User: The target is an AraC family transcriptional regulator from Eubacteriales, possibly just one domain of it.

Target sequence: MEDATQFFNEHFAEDFSIEDYTQSRHVSTCWFIRSFKRYNDVTPMQYILNLRITNAKTLLRTTTFSVADVTAIVGYENPLYFSRLFKKQTGLPPSEFRNNHDVMFITKNDYEI

Starting antibody Fv, numbered sequentially along each chain: VH: DVQLQESGPGLVKPSQSLSLTCSVTGYSITRGLFWNWIRQFPGNKLEWMGYILSFGVTVYNPSLKNRVSITRDTSKNQFFLKLNSVTAEDTARYYCTRSERGFDYWGQGTLVTVSA VL: DIVMTQSQKFMSTSVGDRVSITCKASQNVNKYVAWYQQKPGQSPKLLIYSASNRYTGVPDRFTGSGSGTDFTLTINNMKSEDLADYFCQQDYGLLFTFGAGTKLELK

The two are predicted to dock like this:
């Protein structure tokens, strides 16, 4: 399971499927999802979602990237879908999240830990 | 104290690939924000080539699209430049840098000459 | 692409002078411009970021100003160690671009 989390940490923004991952490792997808959830308390897809949202927050706070660019960088094609997902996960749409968090003085080190 | 050091061949033949390594000490490449490659041509013109973000996503200068790739090995705290199909116009001093607001840490740079 | 133009490639100056180096962006980059000094045989060094913030250790005779498209690096009380190449650079958005540089020379 540590190998899987390391792989996801490195590749979360790519267009890949859990099935492609498990096929390349010669393991059952069903077994992998159950085992991953037991080890990490979340499904592989929820783990990837959390990585994407966390890094989107960091980009919104620390860069001048557009919401469309942040969307693409963290692995989504549709900015409108991403905005709804981001709001669902954080409580604010991306543009409002950026405006509210300028006063938090977030540094690059915060998103790496 | 953060240090960046470029390494790799100083001479590359036309049509081959240029490969460079940036070795970083005193700071993790999984921290910070932008880990860049920048080159300086004869005549001192600077060109940003691309970066790898601290979480592994890459962005490249569109003028180098299809020729440049940047990768990393976080276990060695290194990131790499590969530039394909080189010509004499790729002769330059190549720097690796870190940035957040501005390029605040630079390697010494390594001269790469492309010649038959 | 955002083009950064330094219209003067060379500037002649004397010790003690007030020198202003200009940089123009091809579109609005807000305040997101940095300035670098490069002496022969050395890597560039960051002087100013976000148009007007001096980087750590930079003497206060170096000041940056501007926003939008027009940016200026000013050296008050020019010293002989300030003879160098100076570059502007924008970091607005995804892509970074540099100006062509301005070389300060003695008269």
């Amino acid at each position: 399971m540590e190998d899987a989390t390391q792989f996801f940490n490195e590749h979360f923004a790519e267009d890949f499927s859990i099935e492609d991952y498990t096929q390349s490792r010669h393991v059952s997808t069903c077994w992998f999802i159950r085992s991953f959830k037991r080890y990490n308390d979340v499904t592989p897809m929820q783990y990837i979602l959390n990585l994407r949202i966390t890094n989107a927050k960091t980009l919104l706070r620390t860069t001048t990237f557009s919401v469309a660019d942040v969307t693409a960088i963290v692995g989504y094609e549709n900015p409108l879908y991403f905005s709804r997902l981001f709001k669902k996960q954080t409580g604010l749409p991306p543009s409002e999240f950026r405006n509210n968090h300028d006063v938090m003085f977030i540094t690059k080190n915060d998103y790496e830990i | 104290d953060v240090q960046l050091q470029e390494s790799g061949p100083g001479l590359v033949k036309p049509s081959q690939s240029l490969s460079l390594t940036c070795s970083v000490t005193g700071y993790s490449i999984t921290r910070g924000l932008f880990w860049n490659w920048i080159r300086q041509f004869p005549g001192n013109k600077l060109e940003w080539m691309g970066y790898i973000l601290s979480f592994g996503v890459t962005v490249y200068n569109p003028s180098l699209k299809n020729r440049v790739s940047i990768t990393r090995d976080t276990s060695k705290n290194q990131f790499f430049l590969k530039l394909n199909s080189v010509t004499a116009e790729d002769t330059a001093r190549y720097y690796c840098t870190r940035s957040e607001r501005g390029f605040d840490y630079w390697g010494q740079g390594t001269l790469v000459t492309v010649s038959a | 692409d955002i083009v950064m133009t330094q219209s003067q490639k060379f500037m002649s100056t004397s010790v003690g002078d007030r020198v202003s180096i200009t940089c123009k962006a091809s579109q609005n980059v807000n305040k997101y411009v940095a300035w670098y000094q490069q002496k022969p045989g050395q890597s560039p060094k960051l002087l100013i970021y976000s148009a007007s913030n001096r980087y750590t250790g930079v003497p206060d005779r170096f000041t940056g100003s501007g926003s939008g498209t027009d940016f200026t690096l000013t050296i008050n009380n020019m010293k002989s160690e300030d003879l160098a190449d100076y570059f502007c650079q924008q970091d607005y958005g995804l892509l970074f671009t540099f100006g062509a540089g301005t070389k300060l020379e003695l008269k």

All structures and binding outcomes here are computed, not measured.

Tell me what heavy-chain T30→N/F55→Y does to predicted affinity.

Expert: Lowers it sharply. Heavy-chain T30 has no steady contact, but F55 in CDR-H2 nestles against target F12, N55, L59 and I73. A hydroxyl may be hard to bury in that largely hydrophobic patch, though the variant has no reliable pose and either substitution could be responsible.

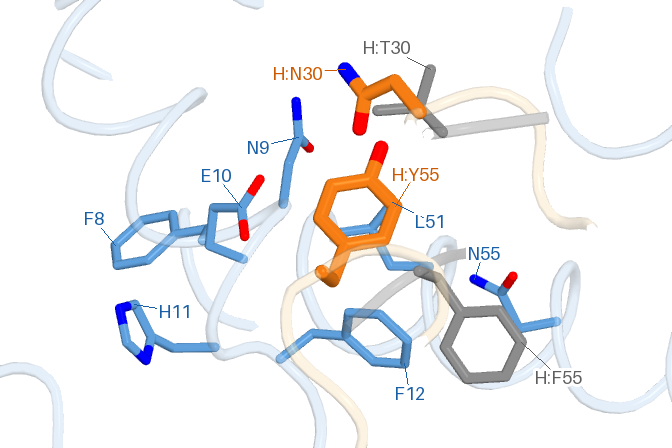
Heavy-chain T30→N/F55→Y overlaid on the earlier pose near target F12 and N55, with old side chains gray, new ones orange and target residues blue. Each close-up shows one of several predicted models, with close polar atoms joined by dashes; the discussion ignores those that don't recur across predictions.

User: Any binding penalty from heavy-chain G32→I/R98→E?

Expert: Yes, a large predicted one. G32 in CDR-H1 grazes target Y111, and R98 in CDR-H3 sits near the like-charged target K108. Glutamate should relieve that repulsion, but it may also disturb the base of its loop, and isoleucine restricts the backbone. The binding mode becomes uncertain.

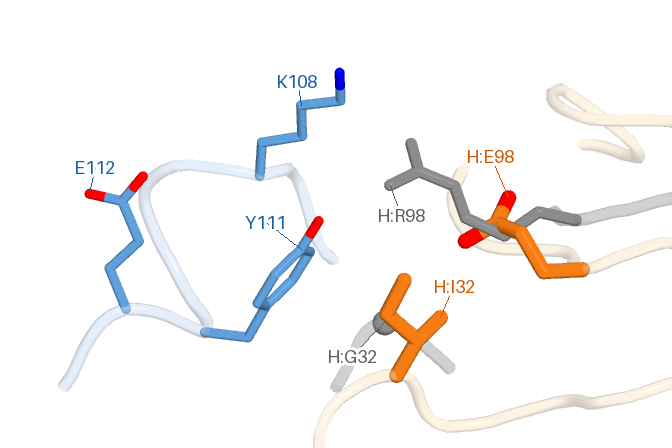
Heavy-chain G32→I/R98→E with target K108, Y111 and E112.

User: Does heavy-chain Y27→E with light-chain G93→Y strengthen or weaken the complex?

Expert: Weakens it greatly in the prediction, leaving no dependable pose. Heavy-chain Y27 only brushes target N109, while light-chain G93 in CDR-L3 hydrogen-bonds to target T64 through its backbone. A bulky ring could obstruct that close approach.

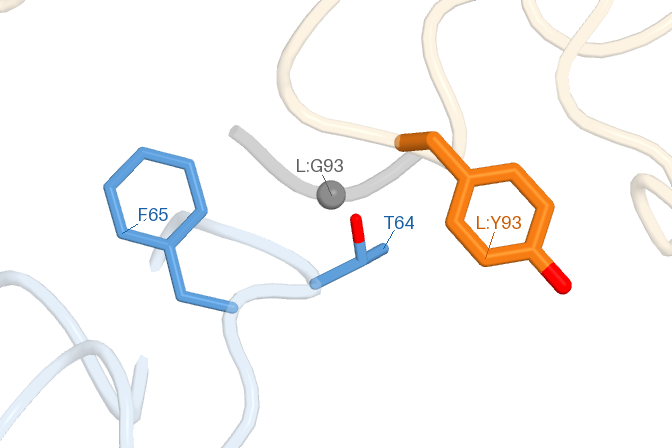
Light-chain G93→Y overlaid on the earlier pose beside target T64 and F65.

User: Heavy-chain L53→P with light-chain Y92→F: good idea or bad idea for binding?

Expert: Bad idea; predicted binding drops steeply. Heavy-chain L53 lightly touches target L59 and I73, and light-chain Y92 rests on target T64. Phenylalanine keeps the ring, whereas proline could distort CDR-H2, but no clear pose emerges to check this.

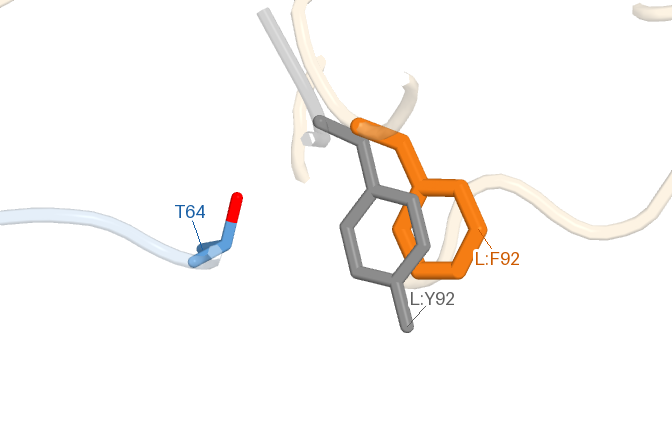
Light-chain Y92→F overlaid on the earlier pose beside target T64.

User: Tell me what light-chain D91→T/Y92→F does to affinity.

Expert: Lowers it, as modelled, and the placement is uncertain. D91 skims target T64 and Y92 leans on it, so this variant strips a charge and a hydroxyl from the same part of CDR-L3. Both variants with F92 lose ground, but neither tests it alone.

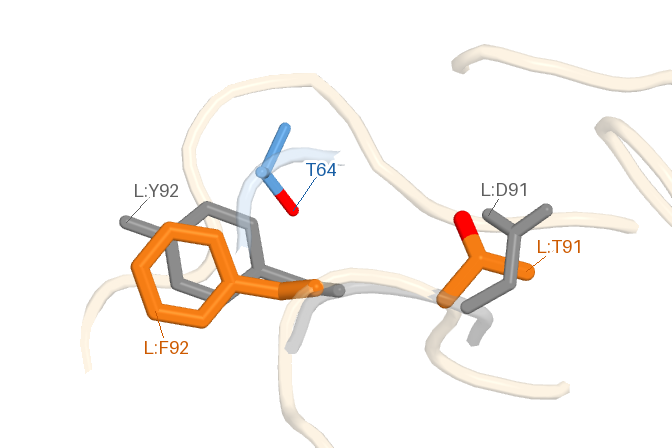
Light-chain D91→T/Y92→F with target T64.

User: Any penalty from heavy-chain L53→F/E100→K?

Expert: Yes, a severe one is expected. E100 in CDR-H3 hydrogen-bonds to the backbone of target K108. Lysine cannot accept that bond and brings a like charge, while phenylalanine may crowd the spot by target L59 and I73. No trustworthy pose remains.

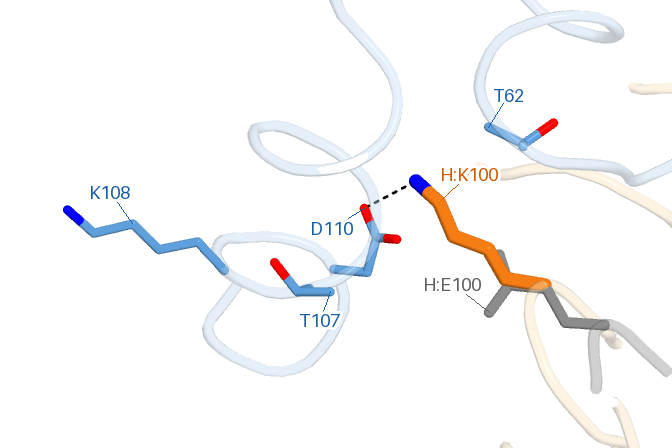
Heavy-chain E100→K with target T62, T107, K108 and D110.

User: Does heavy-chain Y27→W with light-chain L94→F strengthen or weaken the complex?

Expert: Weakens the modelled complex considerably. Heavy-chain Y27 is peripheral, but light-chain L94 fits against target F65, D69 and I73. A rigid ring may be too large there, although the variant's fit is unresolved.

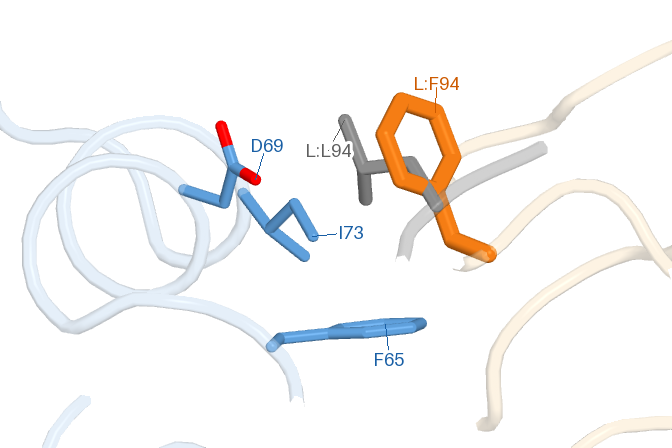
Light-chain L94→F with target F65, D69 and I73.

User: Light-chain Y32→E/G93→I: good idea or bad idea?

Expert: Bad idea; computed binding falls a long way, with no settled pose. Y32 in CDR-L1 lies against target T64, which also bonds to the G93 backbone. Charge on one side and branched bulk on the other plausibly spoil that fit.

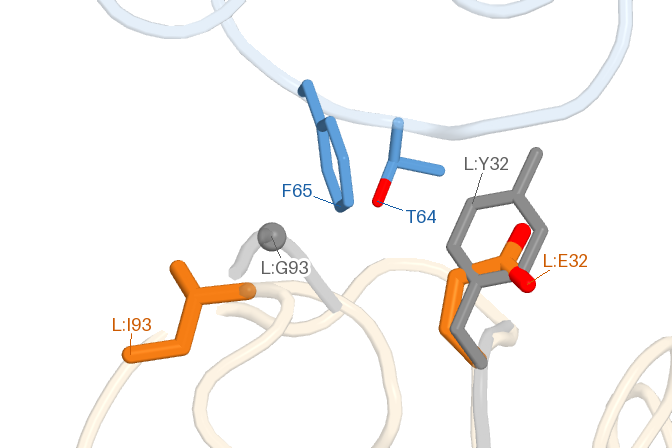
Light-chain Y32→E/G93→I overlaid on the earlier pose beside target T64 and F65.

User: Tell me what heavy-chain G32→L/Y51→G does to affinity.

Expert: Lowers it sharply in the prediction. G32 has only a glancing contact with target Y111, as Y51 does with target F65. Removing the whole tyrosine side chain could undermine CDR-H2, but the pose is unreliable and the two effects cannot be separated.

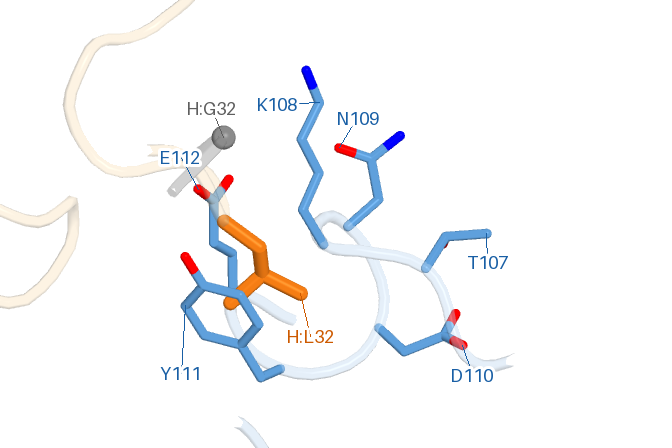
Heavy-chain G32→L overlaid on the earlier pose near target T107 through E112.

User: Any penalty from heavy-chain Y27→A with light-chain L94→N?

Expert: Yes, a heavy predicted penalty, and no convincing pose. Asparagine puts a polar amide where light-chain L94 meets hydrophobic target F65 and I73. Heavy-chain Y27 hardly reaches the target, but its ring may support CDR-H1.

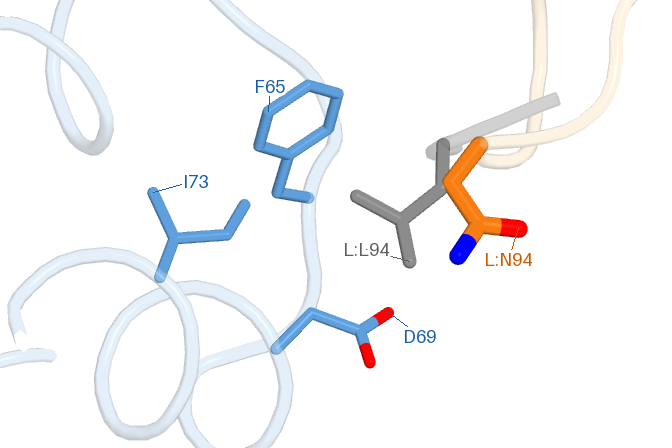
Light-chain L94→N overlaid on the earlier pose beside target F65, D69 and I73.

User: Does heavy-chain V57→T with light-chain Y32→V/L94→I strengthen or weaken the complex?

Expert: Strengthens it in the prediction, making this the current lead. The pose shifts. Light-chain V32 still packs against target T64, and I94 keeps target F65 and D69 but lets go of I73. Heavy-chain T57 only brushes target A13 and I73, where valine packed on I73.

The backbone hydrogen bond to target T64 passes from light-chain G93 to Y92, and light-chain F96 now meets target F65. Compact branched side chains may let this target loop seat better, though no single substitution can take the credit.

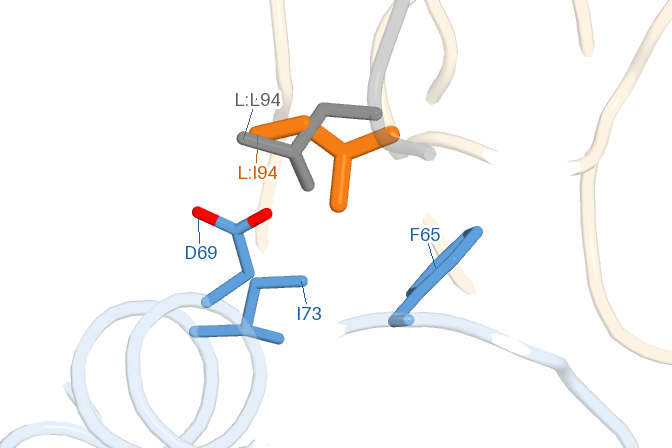
Light-chain L94→I with target F65, D69 and I73.

User: On that lead, heavy-chain F34→M with light-chain V32→K/Y92→Q: good idea or bad idea?

Expert: Bad idea; expected binding plunges and the pose is indeterminate. Heavy-chain F34 covers target T63 and F65, while light-chain V32 and Y92 press on target T64. Flexible replacements, two of them polar, probably cradle that loop less well.

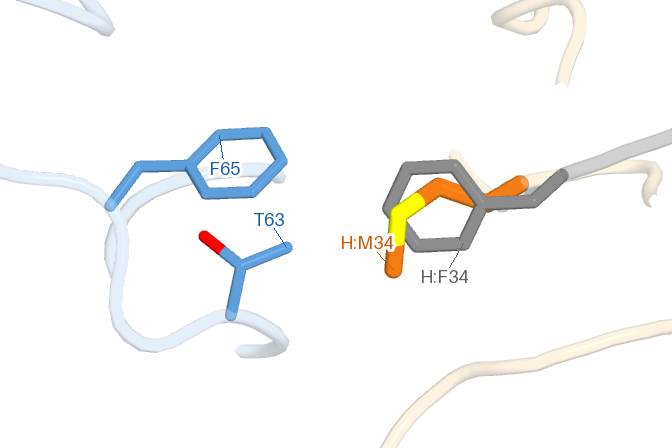
Heavy-chain F34→M with target T63 and F65.

User: Tell me what heavy-chain E100→R with light-chain Y92→T/F96→Y does to affinity.

Expert: Lowers predicted affinity markedly. Heavy-chain E100 has no steady contact in the current lead, so there is no firm bond to lose. Light-chain Y92 gives up its ring at target T64, and F96 gains a hydroxyl beside target F65. Either could hurt, but the variant cannot be placed reliably.

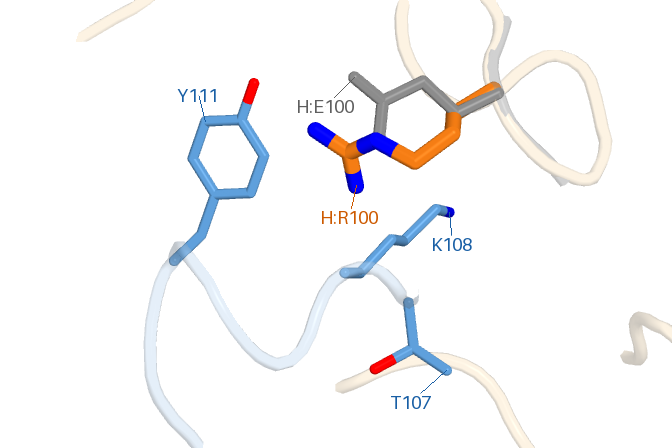
Heavy-chain E100→R overlaid on the earlier pose near target T107, K108 and Y111.

User: Any penalty from heavy-chain Y27→W/F55→I with light-chain V32→I?

Expert: Yes, a large computed one, with the docking left unclear. Heavy-chain Y27 has no lasting contact, and light-chain V32 grows only a little beside target T64. Heavy-chain F55 is the likelier cause, since isoleucine may not span target F12, N55, L59 and I73 as the ring does.

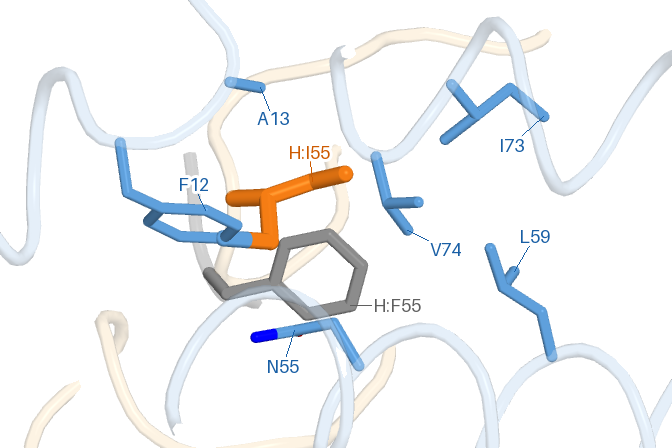
Heavy-chain F55→I with target F12, N55, L59 and I73.

User: Does heavy-chain Y27→T/V59→L strengthen or weaken the complex?

Expert: Weakens it greatly, as predicted, and no firm pose is found. V59 sits against target I73, where leucine may be too long. Every variant replacing Y27 has fared badly, hinting at a structural role, though each carries other substitutions.

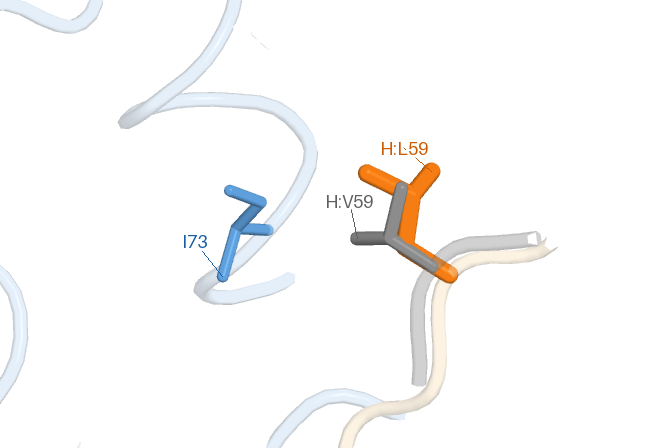
Heavy-chain V59→L overlaid on the earlier pose beside target I73.

User: Heavy-chain Y51→W with light-chain D91→I: good idea or bad idea?

Expert: Good idea; predicted affinity rises, and this becomes the current lead. Heavy-chain Y51 barely reached target F65, whereas W51 packs against target I73. Light-chain D91 skimmed target T64 and F65, whereas I91 lies on target F105. Both add hydrophobic contact, which may explain the gain.

The pose moves too. Heavy-chain F55 trades target L59 for A13, framework R72 hydrogen-bonds to the backbone of target E10, and heavy-chain T74 settles against E10.

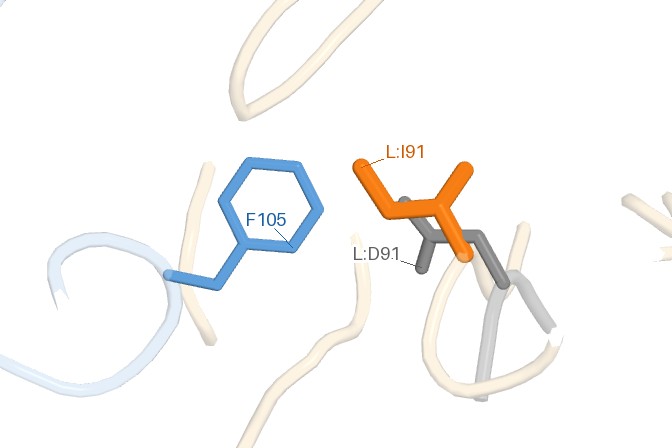
Light-chain D91→I with target F105.

User: Tell me what heavy-chain G32→L with light-chain Y49→R does to that lead's affinity.

Expert: Raises it in the prediction, so both are kept. Heavy-chain G32 had no steady contact, but L32 reaches target T58 and L59, covering the leucine that F55 left. Light-chain framework Y49 grazed target N109, and R49 makes no stable contact. With another shift in pose, heavy-chain F55 adds target E10.

The new leucine packing is the more visible explanation, though it is not isolated. G32→L fared badly alongside Y51→G, so its value probably depends on its surroundings.

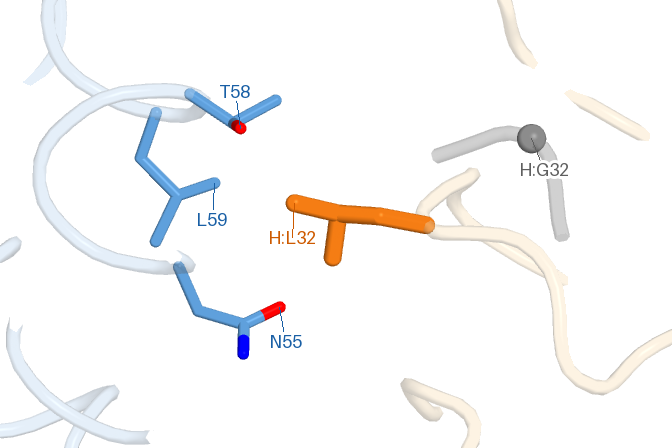
Heavy-chain G32→L with target N55, T58 and L59.

User: Which design is best overall?

Expert: This last one, which has a confidently modelled interface and is predicted to bind far better than the start. It carries heavy-chain G32→L/Y51→W/V57→T and light-chain Y32→V/Y49→R/D91→I/L94→I.

Final sequence: VH: DVQLQESGPGLVKPSQSLSLTCSVTGYSITRLLFWNWIRQFPGNKLEWMGWILSFGTTVYNPSLKNRVSITRDTSKNQFFLKLNSVTAEDTARYYCTRSERGFDYWGQGTLVTVSA VL: DIVMTQSQKFMSTSVGDRVSITCKASQNVNKVVAWYQQKPGQSPKLLIRSASNRYTGVPDRFTGSGSGTDFTLTINNMKSEDLADYFCQQIYGILFTFGAGTKLELK

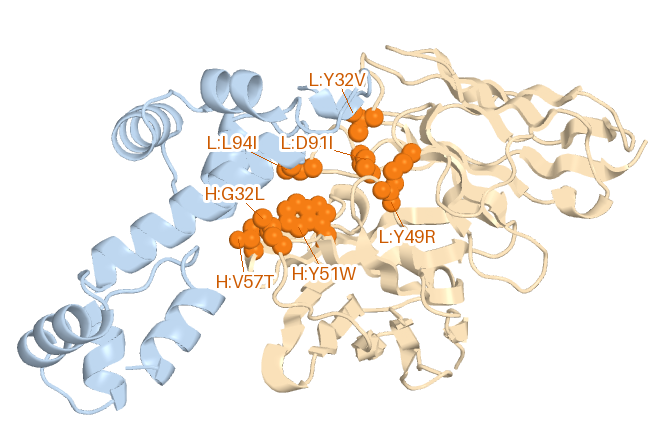
The whole final complex, with the target pale blue, the binder pale orange and side chains that differ from the start as orange spheres.

User: What does this target want from a binder?

Expert: The predictions favor mostly hydrophobic packing on two areas. The target's T63–F65 loop is held by aromatic heavy-chain F34 and light-chain Y92 and F96, with compact, branched light-chain V32 and I94. The backbone of light-chain Y92 hydrogen-bonds to target T64, and I94 also reaches target D69.

On the neighboring, largely helical surface, they favor phenylalanine at heavy-chain 55 against target E10, F12, A13, N55 and I73, a large ring at heavy-chain 51 on I73, and leucine at heavy-chain 32 on T58 and L59. Polar heavy-chain residues add hydrogen bonds: T57 to the target I73 backbone, and R72 and T74 to target E10.

They disfavor variants that replace heavy-chain Y27, F34 or F55 or light-chain Y92, put positive charge at heavy-chain 100, charge at light-chain 32 or bulk at light-chain 93, or make light-chain 94 polar or aromatic. These substitutions always came with others, so each is a caution rather than a rule.